Substitutions in a minibinder against Chryseobacterium YdaF

The target is the ribosomal N-acetyltransferase YdaF from Chryseobacterium, possibly a single domain of it. Its site poses a mixed chemical problem: a strand edge offers backbone hydrogen bonds, neighbouring helices expose hydrophobic side chains, and lysines and arginines border both. All structures and outcomes here are computed rather than measured, so any effect on binding may be mistaken.

Target sequence: MLLTFCFDTLKTNRVQLKTKDNNFRSRKAIEKIGGVFEGILRKDKVSSDGTTRNAAYYSILDDEWNNAKLTIEKLIREKQ

Starting binder, 84 residues: LPEVLFNKDGVIVEIDKNGTITVTVEDEDGDTVELTVTLLEPIEDPLELFVPKNPSILVRVVIDSKRRVRVEFFPFDADADDDN

Here is the predicted structure of the unmutated complex.
């Protein structure tokens, strides 16, 4: 039996992910799926109470995507 | 004028006129994780994106060539550390 694999093609050079810089749980989750830290953008947003928030940016590049997908599939399988 | 393709269960998927897809996922604390990608070519095969919702839930977003969106939630454990 042939398994024809998914042809989900990322038609881009990169994917960006971001979250608040102090959201360490989400930052760890982004890293776990293959996100590579790029930096902190200072004062990226202003909250409704007037406080400013920084953003942590991550990326996954087009040549990294196949490995990132394999890692994600393994993580999902391990929790089933 | 961004077009909203999906807005359900704390997941928003949008596409703008430049082909930029934004997926915004709200976590349990009300913060967001935002994924952004700009497509170089139209979608031919279904596009698959993964965005963590929180340390225990991963969101899979599939967008087909007709801009129909399917969203799935998978358990995973970003805090689990399997290395010894």
């Amino acid at each position: 039996m042939l398994l024809t694999f998914c042809f989900d093609t990322l038609k881009t050079n990169r994917v960006q992910l971001k979250t608040k810089d102090n959201n360490f749980r989400s930052r760890k989750a982004i890293e776990k799926i293959g996100g590579v830290f790029e930096g902190i953008l200072r004062k990226d947003k202003v909250s409704s109470d007037g406080t400013t928030r920084n953003a942590a940016y991550y990326s996954i590049l087009d040549d990294e995507w196949n490995n990132a997908k394999l890692t994600i599939e393994k993580l999902i399988r391990e929790k089933q | 004028l961004p077009e909203v393709l999906f807005n359900k269960d704390g997941v928003i998927v949008e596409i703008d006129k430049n082909g930029t897809i934004t997926v915004t996922v709200e976590d349990e604390d009300g913060d967001t994780v935002e994924l952004t990608v700009t497509l170089l070519e139209p979608i031919e095969d279904p596009l698959e994106l993964f965005v963590p919702k929180n340390p225990s839930i991963l969101v899979r977003v599939v967008i087909d060539s007709k801009r129909r969106v399917r969203v799935e939630f998978f358990p995973f454990d970003a805090d689990a550390d399997d290395d010894n």

At the start, the binder's fourth strand pairs with the target strand at Gln16 and Lys18. Its fifth, sixth and seventh strands lie against the target helices bearing Ile30, Ile33, Ile72 and Ile76. Substitutions always refer to the binder. Each trial is compared with the working design, the best so far, which is initially the starting binder.

Trial 1. Leu35Asn/Ala78Val gives a much poorer predicted binder. On the pairing strand, binder Leu35 packs against target Val15 and Leu17, whereas Asn keeps only Leu17. Val78, in a loop, adds target Lys28 and Lys32 to the existing Ala29 contact. A polar amide in a hydrophobic patch is the likelier cause, though neither substitution is tested alone.

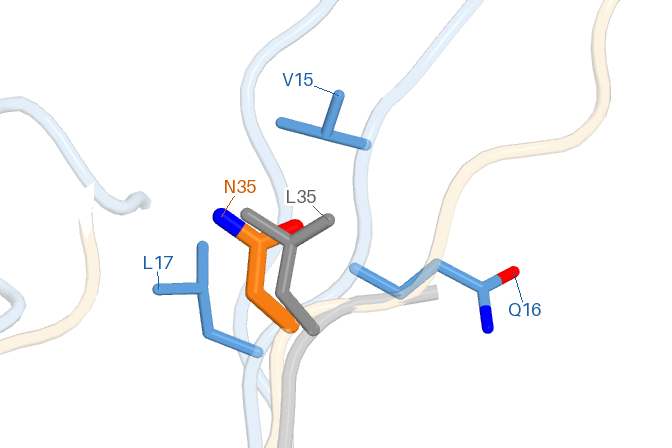
Leu35Asn beside target Val15, Gln16 and Leu17, with the old side chain gray, the new one orange and target residues blue. Only one of the repeated predictions is pictured each time, with dashes for its possible hydrogen bonds; a bond that most other predictions lack is treated as absent in the text.

Trial 2. Asp45Trp/Pro52Asn is predicted to be severely damaging, and no reliable complex emerges. Binder Pro52, on the fifth strand, had rested on target Ala29 and Ile30, while loop residue Asp45 only grazed target Thr9. Asn may suit that nonpolar helix face badly, or the bulky Trp may disturb the loop.

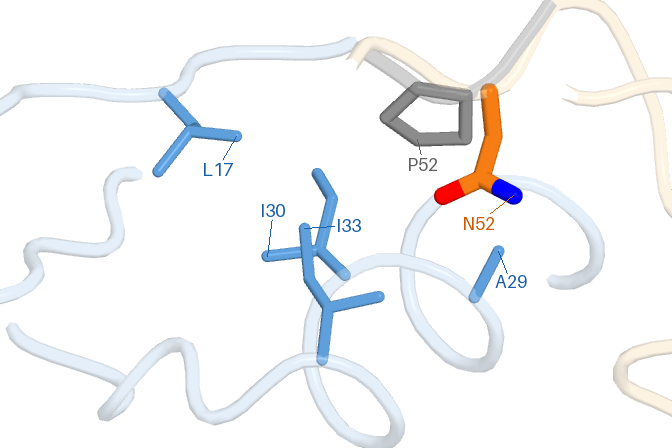
Pro52Asn with target Leu17, Ala29, Ile30 and Ile33.

Trial 3. Phe74Leu/Ala80Trp is predicted to be tolerated, with no clear change. Leu74, on the seventh strand, largely gives up the packing of Phe on target Ile76. Trp80 replaces a marginal loop contact with a backbone hydrogen bond to target Lys32 and packing on target Lys74 and Glu78. The effects may offset each other, and the working design stays.

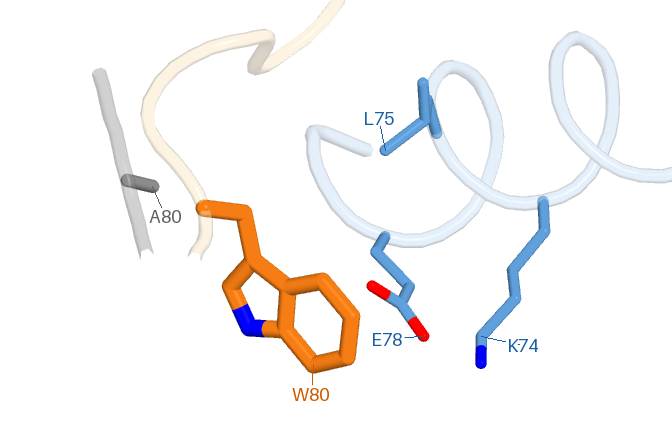
Ala80Trp with target Lys74, Leu75 and Glu78.

Trial 4. Leu40Met/Leu58Trp/Ala78Trp brings a large predicted loss. Met40, just past the pairing strand, loses the backbone hydrogen bond and packing with target Lys11. On the sixth strand, Trp58 keeps target Ile33 but trades Ile76 for Ala29 and Ile72, while Trp78 gains target Arg25 and Lys32. Binder Val33 and Pro75 also lose their packing, suggesting that the large rings displace the binder.

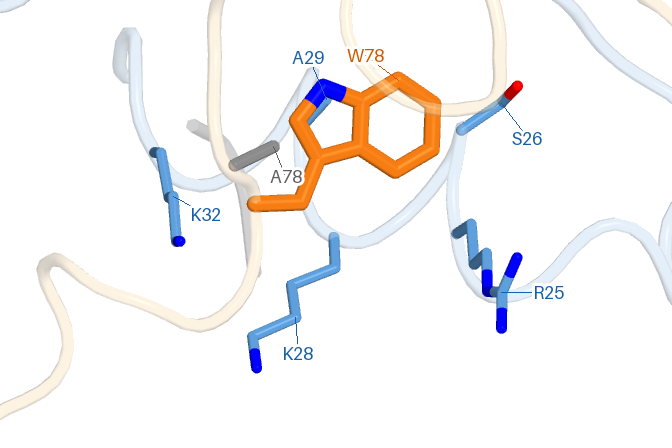
Ala78Trp with target Arg25, Ser26, Lys28, Ala29 and Lys32.

Trial 5. Val33Ile/Pro55Gly leaves predicted binding about the same and is not retained. On the pairing strand, Ile33 packs against target Ser26 where Val met Ile30. Gly55 mostly loses the loop's packing on target Arg25, so that proline contact appears dispensable.

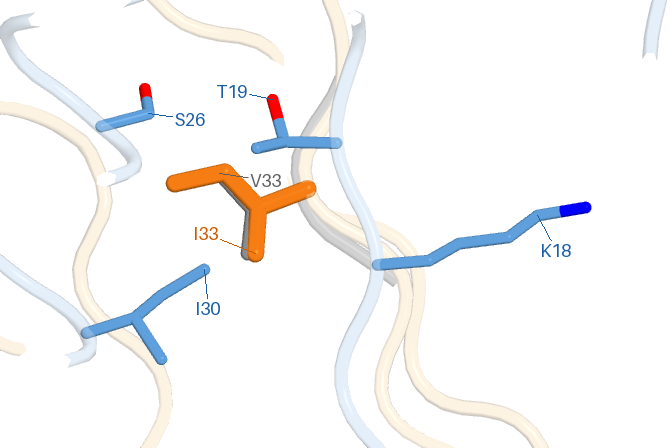
Val33Ile with target Lys18, Thr19, Ser26 and Ile30.

Trial 6. Thr38Tyr/Leu58Met is expected neither to help nor to hurt, and is set aside. Tyr38 keeps the backbone hydrogen bond to target Thr12 and adds packing on target Gln16. Met58 holds target Ile76 and exchanges Ile33 for Ile72, although binder Asp31, Val33 and Leu47 lose packing elsewhere. A flexible hydrophobic chain seems acceptable among these isoleucines.

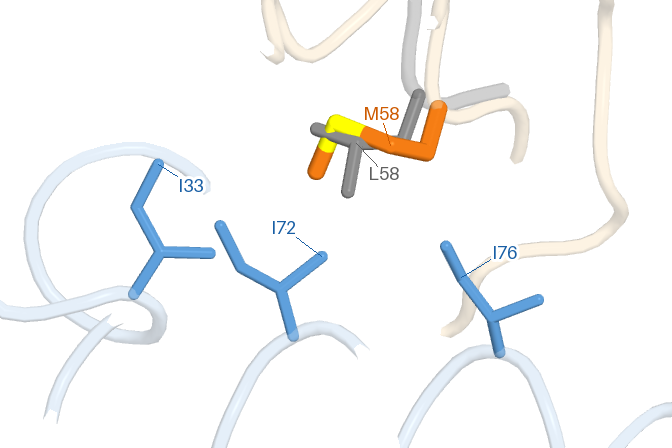
Leu58Met with target Ile33, Ile72 and Ile76.

Trial 7. Glu34Arg/Glu48Leu is expected to hurt badly. Arg34 preserves backbone pairing with target Lys18 but replaces a salt bridge with a close approach of like charges. Leu48, on the fifth strand, gives up the salt bridge to target Lys69 and packs on target Leu3. Removing both acids probably spoils the charge match to this basic surface.

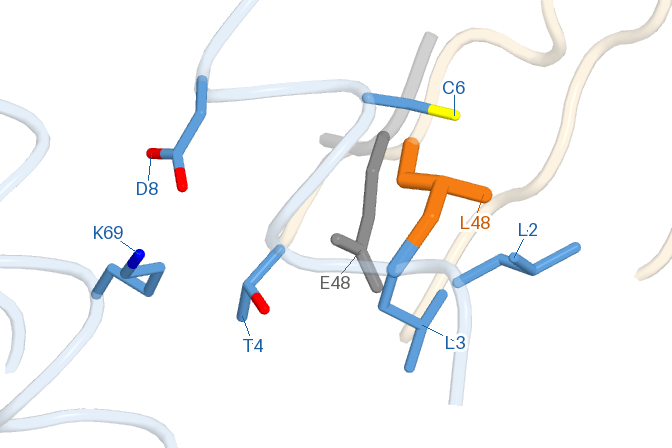
Glu48Leu with target Leu2, Leu3, Thr4, Cys6, Asp8 and Lys69.

Trial 8. Val37Ala/Pro55Ser is predicted to be advantageous and becomes the working design. Ala37, on the pairing strand, keeps target Thr12 but no longer reaches Val15. Ser55 only brushes target Arg25 and Ala29, where Pro packed on Arg25. Since packing diminishes, the contacts do not explain the gain; a smaller residue might let the strands settle together.

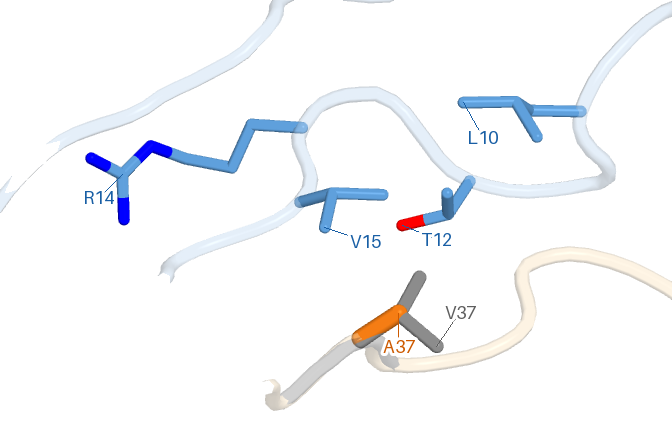
Val37Ala with target Leu10, Thr12, Arg14 and Val15.

Trial 9. Asp31Arg/Glu34Asp/Leu35Met yields a far poorer predicted binder. Arg31 loses the salt bridge to target Lys20 and sits near target Arg25, a like charge. The shorter Asp34 bridges to target Lys45 instead of Lys18, while Met35 keeps target Val15 and Leu17. Binder contacts with target Lys11, Trp65 and Lys69 also lapse. The charge reversal is a plausible cause, but is not isolated.

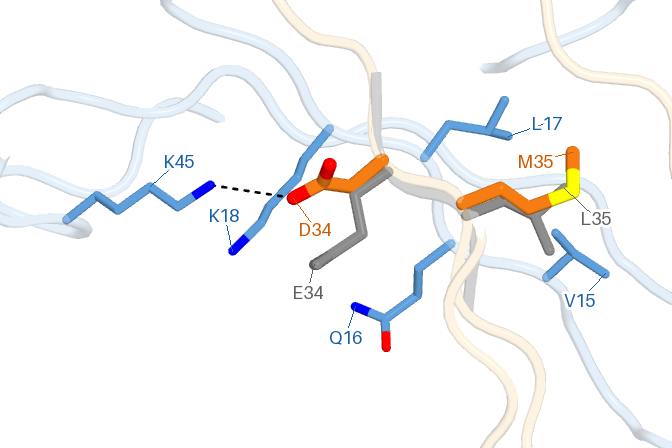
Glu34Asp and Leu35Met with target Val15, Gln16, Leu17, Lys18 and Lys45.

Trial 10. Leu40Ile/Asn54Lys is predicted to be tolerated, without displacing the working design. Ile40 still packs on target Lys11 and Thr12 but loses the backbone hydrogen bond. Lys54, replacing a fifth-strand residue with little contact, brings positive charge near target Arg25. Neither that hydrogen bond nor this peripheral repulsion appears decisive.

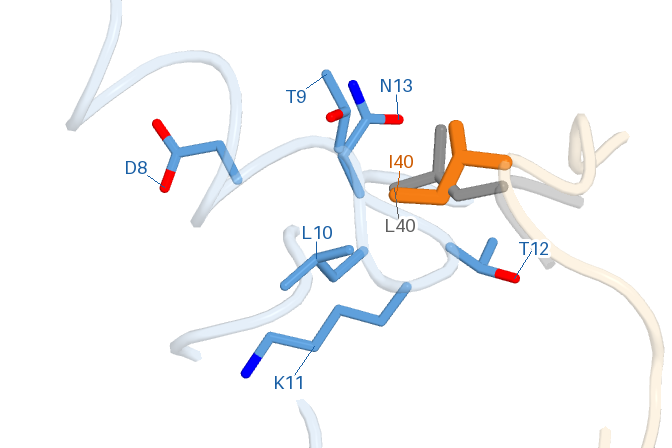
Leu40Ile with target residues Asp8 through Asn13.

Trial 11. Asp31Arg/Leu58Tyr causes a large predicted loss, with no dependable binding arrangement. Binder Asp31 had paired with target Lys20, and Leu58 had packed among the target's helical isoleucines. Charge repulsion and crowding by a large, polar-tipped ring are both possible explanations.

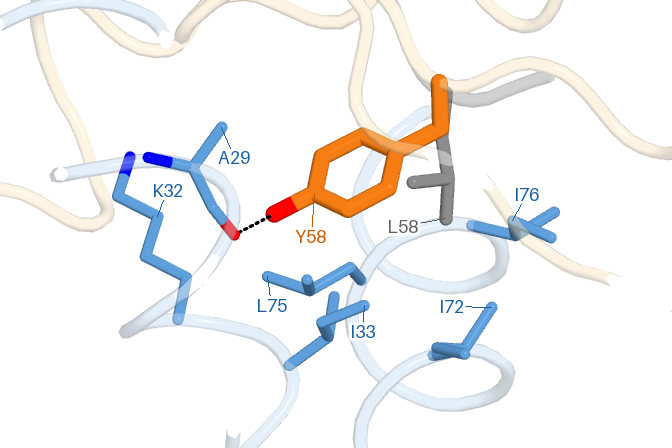
Leu58Tyr with target Ala29, Lys32, Ile33, Ile72, Leu75 and Ile76.

Trial 12. Ala37Ser/Pro75Ser makes no clear predicted difference and is not kept. Where Ala packed on target Thr12, Ser37 hydrogen-bonds to it and to the target Arg14 backbone, and packs on target Val15. Ser75, on the seventh strand, keeps target Lys79 and adds a backbone hydrogen bond to target Gln80. Binder Phe50 loses target Trp65. The new bonds may merely replace bonds to water.

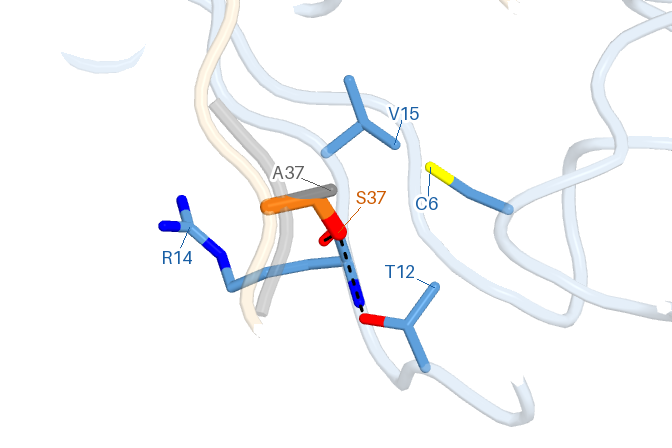
Ala37Ser with target Cys6, Thr12, Arg14 and Val15.

Trial 13. Phe50Lys/Ser55Asn/Leu58Glu is predicted to be highly damaging, and the binder cannot be placed with confidence. Binder Phe50, on the fifth strand, had covered target Trp65 and Ile72, and Leu58 adjoining isoleucines; Ser55 made little contact. Burying charges against this hydrophobic surface is probably the main cost.

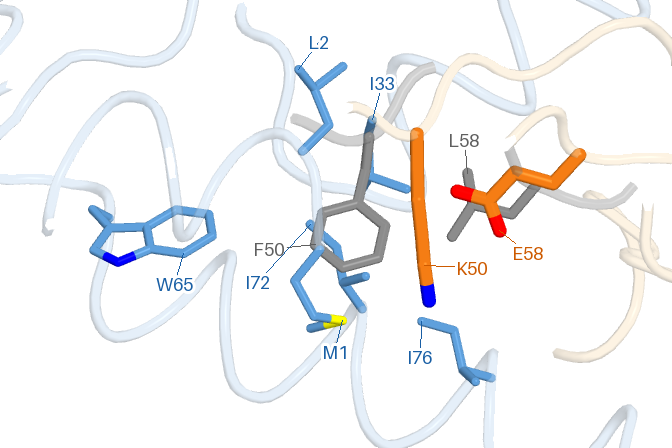
Phe50Lys and Leu58Glu with target Met1, Leu2, Ile33, Trp65, Ile72 and Ile76.

Trial 14. Leu35Ile/Phe50Leu is expected to hurt considerably. Ile35 retains target Val15 and Leu17. Leu50 keeps target Ile72 but leaves Trp65 for Phe5 and Phe7, and binder contacts with target Ile33, Lys69 and Lys79 disappear. Hydrophobicity alone seems insufficient: the aromatic ring at 50, the unbranched beta carbon at 35, or both may matter.

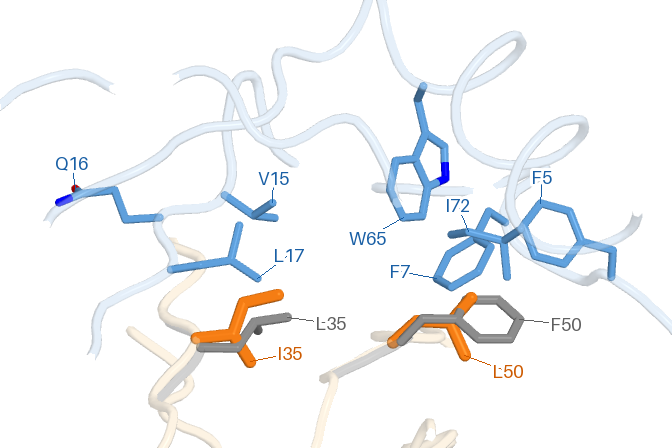
Phe50Leu and Leu35Ile with target Phe5, Phe7, Val15, Gln16, Leu17, Trp65 and Ile72.

Trial 15. Leu1Gly/Lys53Glu is a better predicted binder and is carried forward. Binder residue 1 has no persistent target contact in either form, and residue 53, on the fifth strand, only skims target Ser26. Binder Asp79 gains packing on target Lys28. Direct contacts explain little, although a more negative binder may suit the basic site.

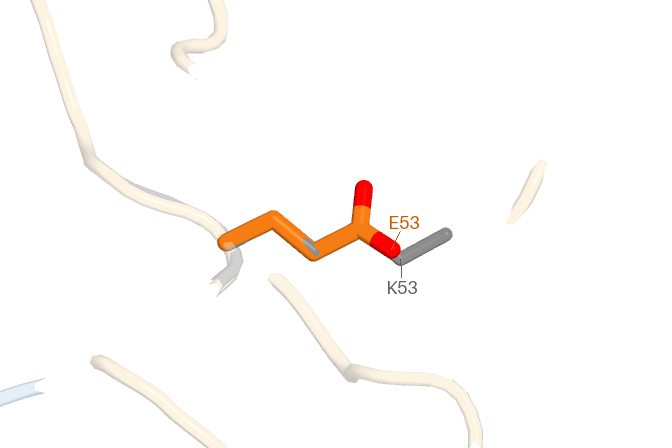
Lys53Glu, with no target residue near enough to be drawn.

Trial 16. Val33Lys/Leu58Tyr is a much poorer predicted binder, for which no convincing complex forms. Lys replaces the Val that packed on target Ile30, introducing charge at a nonpolar contact. Tyr58 again accompanies a lost complex, but its partner substitution could also be responsible.

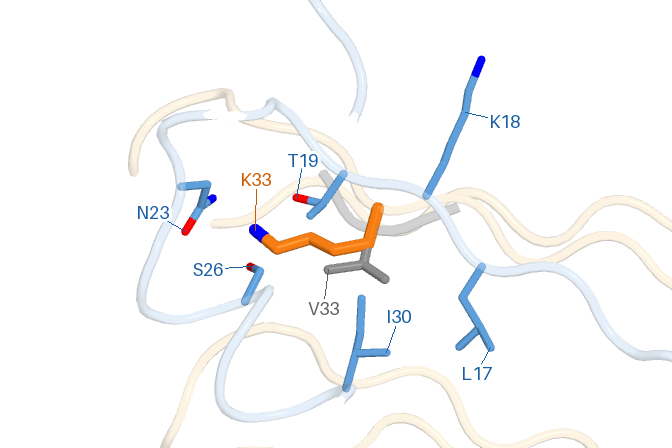
Val33Lys with target Leu17, Lys18, Thr19, Asn23, Ser26 and Ile30.

Trial 17. Ile12Thr/Gly19Asp/Asp29Asn produces a predicted gain and becomes the working design. Binder positions 12 and 19, on the second and third strands, make no lasting target contact before or after. Loop residue Asn29 gives up the salt bridge of Asp to target Arg25, and binder Asp77 and Asp79 lose packing. The contacts do not account for the gain, which may arise within the binder's own fold.

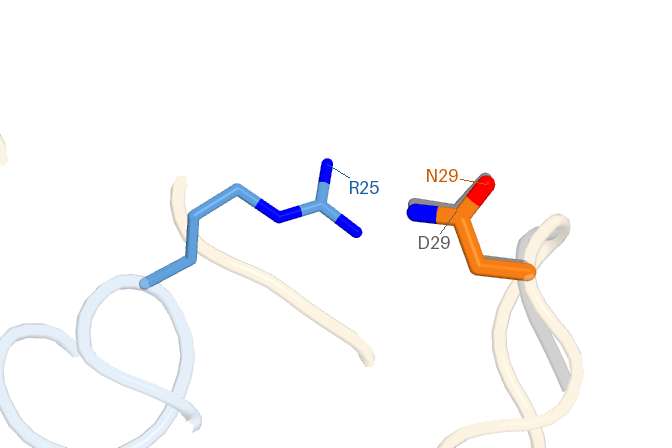
Asp29Asn with target Arg25.

Trial 18. Pro52Phe/Asn54Gln/Pro75Tyr is predicted to be strongly damaging. Phe52 keeps target Ala29 and Ile33 but loses Ile30. Gln54 remains marginal, and Tyr75 nearly loses the contact of Pro with target Lys79. Binder Asp27 and Glu28 lose salt bridges to target Arg25, and Val33 leaves target Ile30. The larger ring at 52 may prise the binder from this helix.

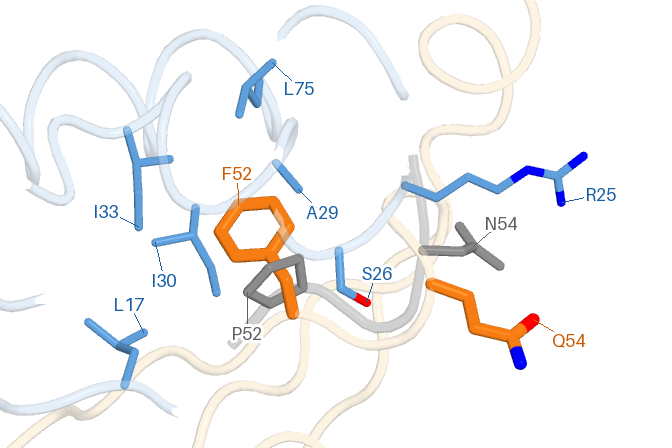
Pro52Phe and Asn54Gln with target Leu17, Arg25, Ser26, Ala29, Ile30, Ile33 and Leu75.

The best design is that of trial 17, carrying Leu1Gly/Ile12Thr/Gly19Asp/Asp29Asn/Val37Ala/Lys53Glu/Pro55Ser. It is a far better predicted binder than the start, with a confidently modelled interface.

Final sequence: GPEVLFNKDGVTVEIDKNDTITVTVEDENGDTVELTATLLEPIEDPLELFVPENSSILVRVVIDSKRRVRVEFFPFDADADDDN

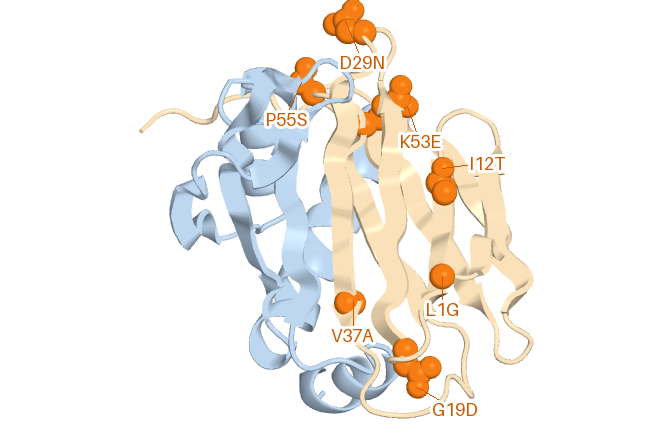
The final complex, with the target pale blue, the binder pale orange and side chains that differ from the start as orange spheres.

The predictions favor a binder that preserves strand pairing, through positions 34 and 36 with target Lys18 and Gln16, beside a closely fitted hydrophobic surface. That surface has binder Val33 or Ile33 near target Ile30, Leu35 on target Val15 and Leu17, and Phe50 on target Trp65 and Ile72. Compact Pro52 lies against target Ala29, Ile30 and Ile33, and Leu58, with Met tolerated, sits among target Ile33, Ile72 and Ile76. Small side chains, Ala or Ser, suit binder position 37.

Around this core, the predictions favor acids: binder Asp31, Glu34 and Glu48 face target Lys20, Lys18 and Lys69, while Asp27 and Glu28 meet target Arg25. They disfavor Arg at binder positions 31 and 34, polar or charged residues in the hydrophobic core, and large rings at 52 or 58. Because substitutions always come in groups, these preferences are inferences. The predicted gains come from changes at the margins or away from the interface, with the core residues left intact.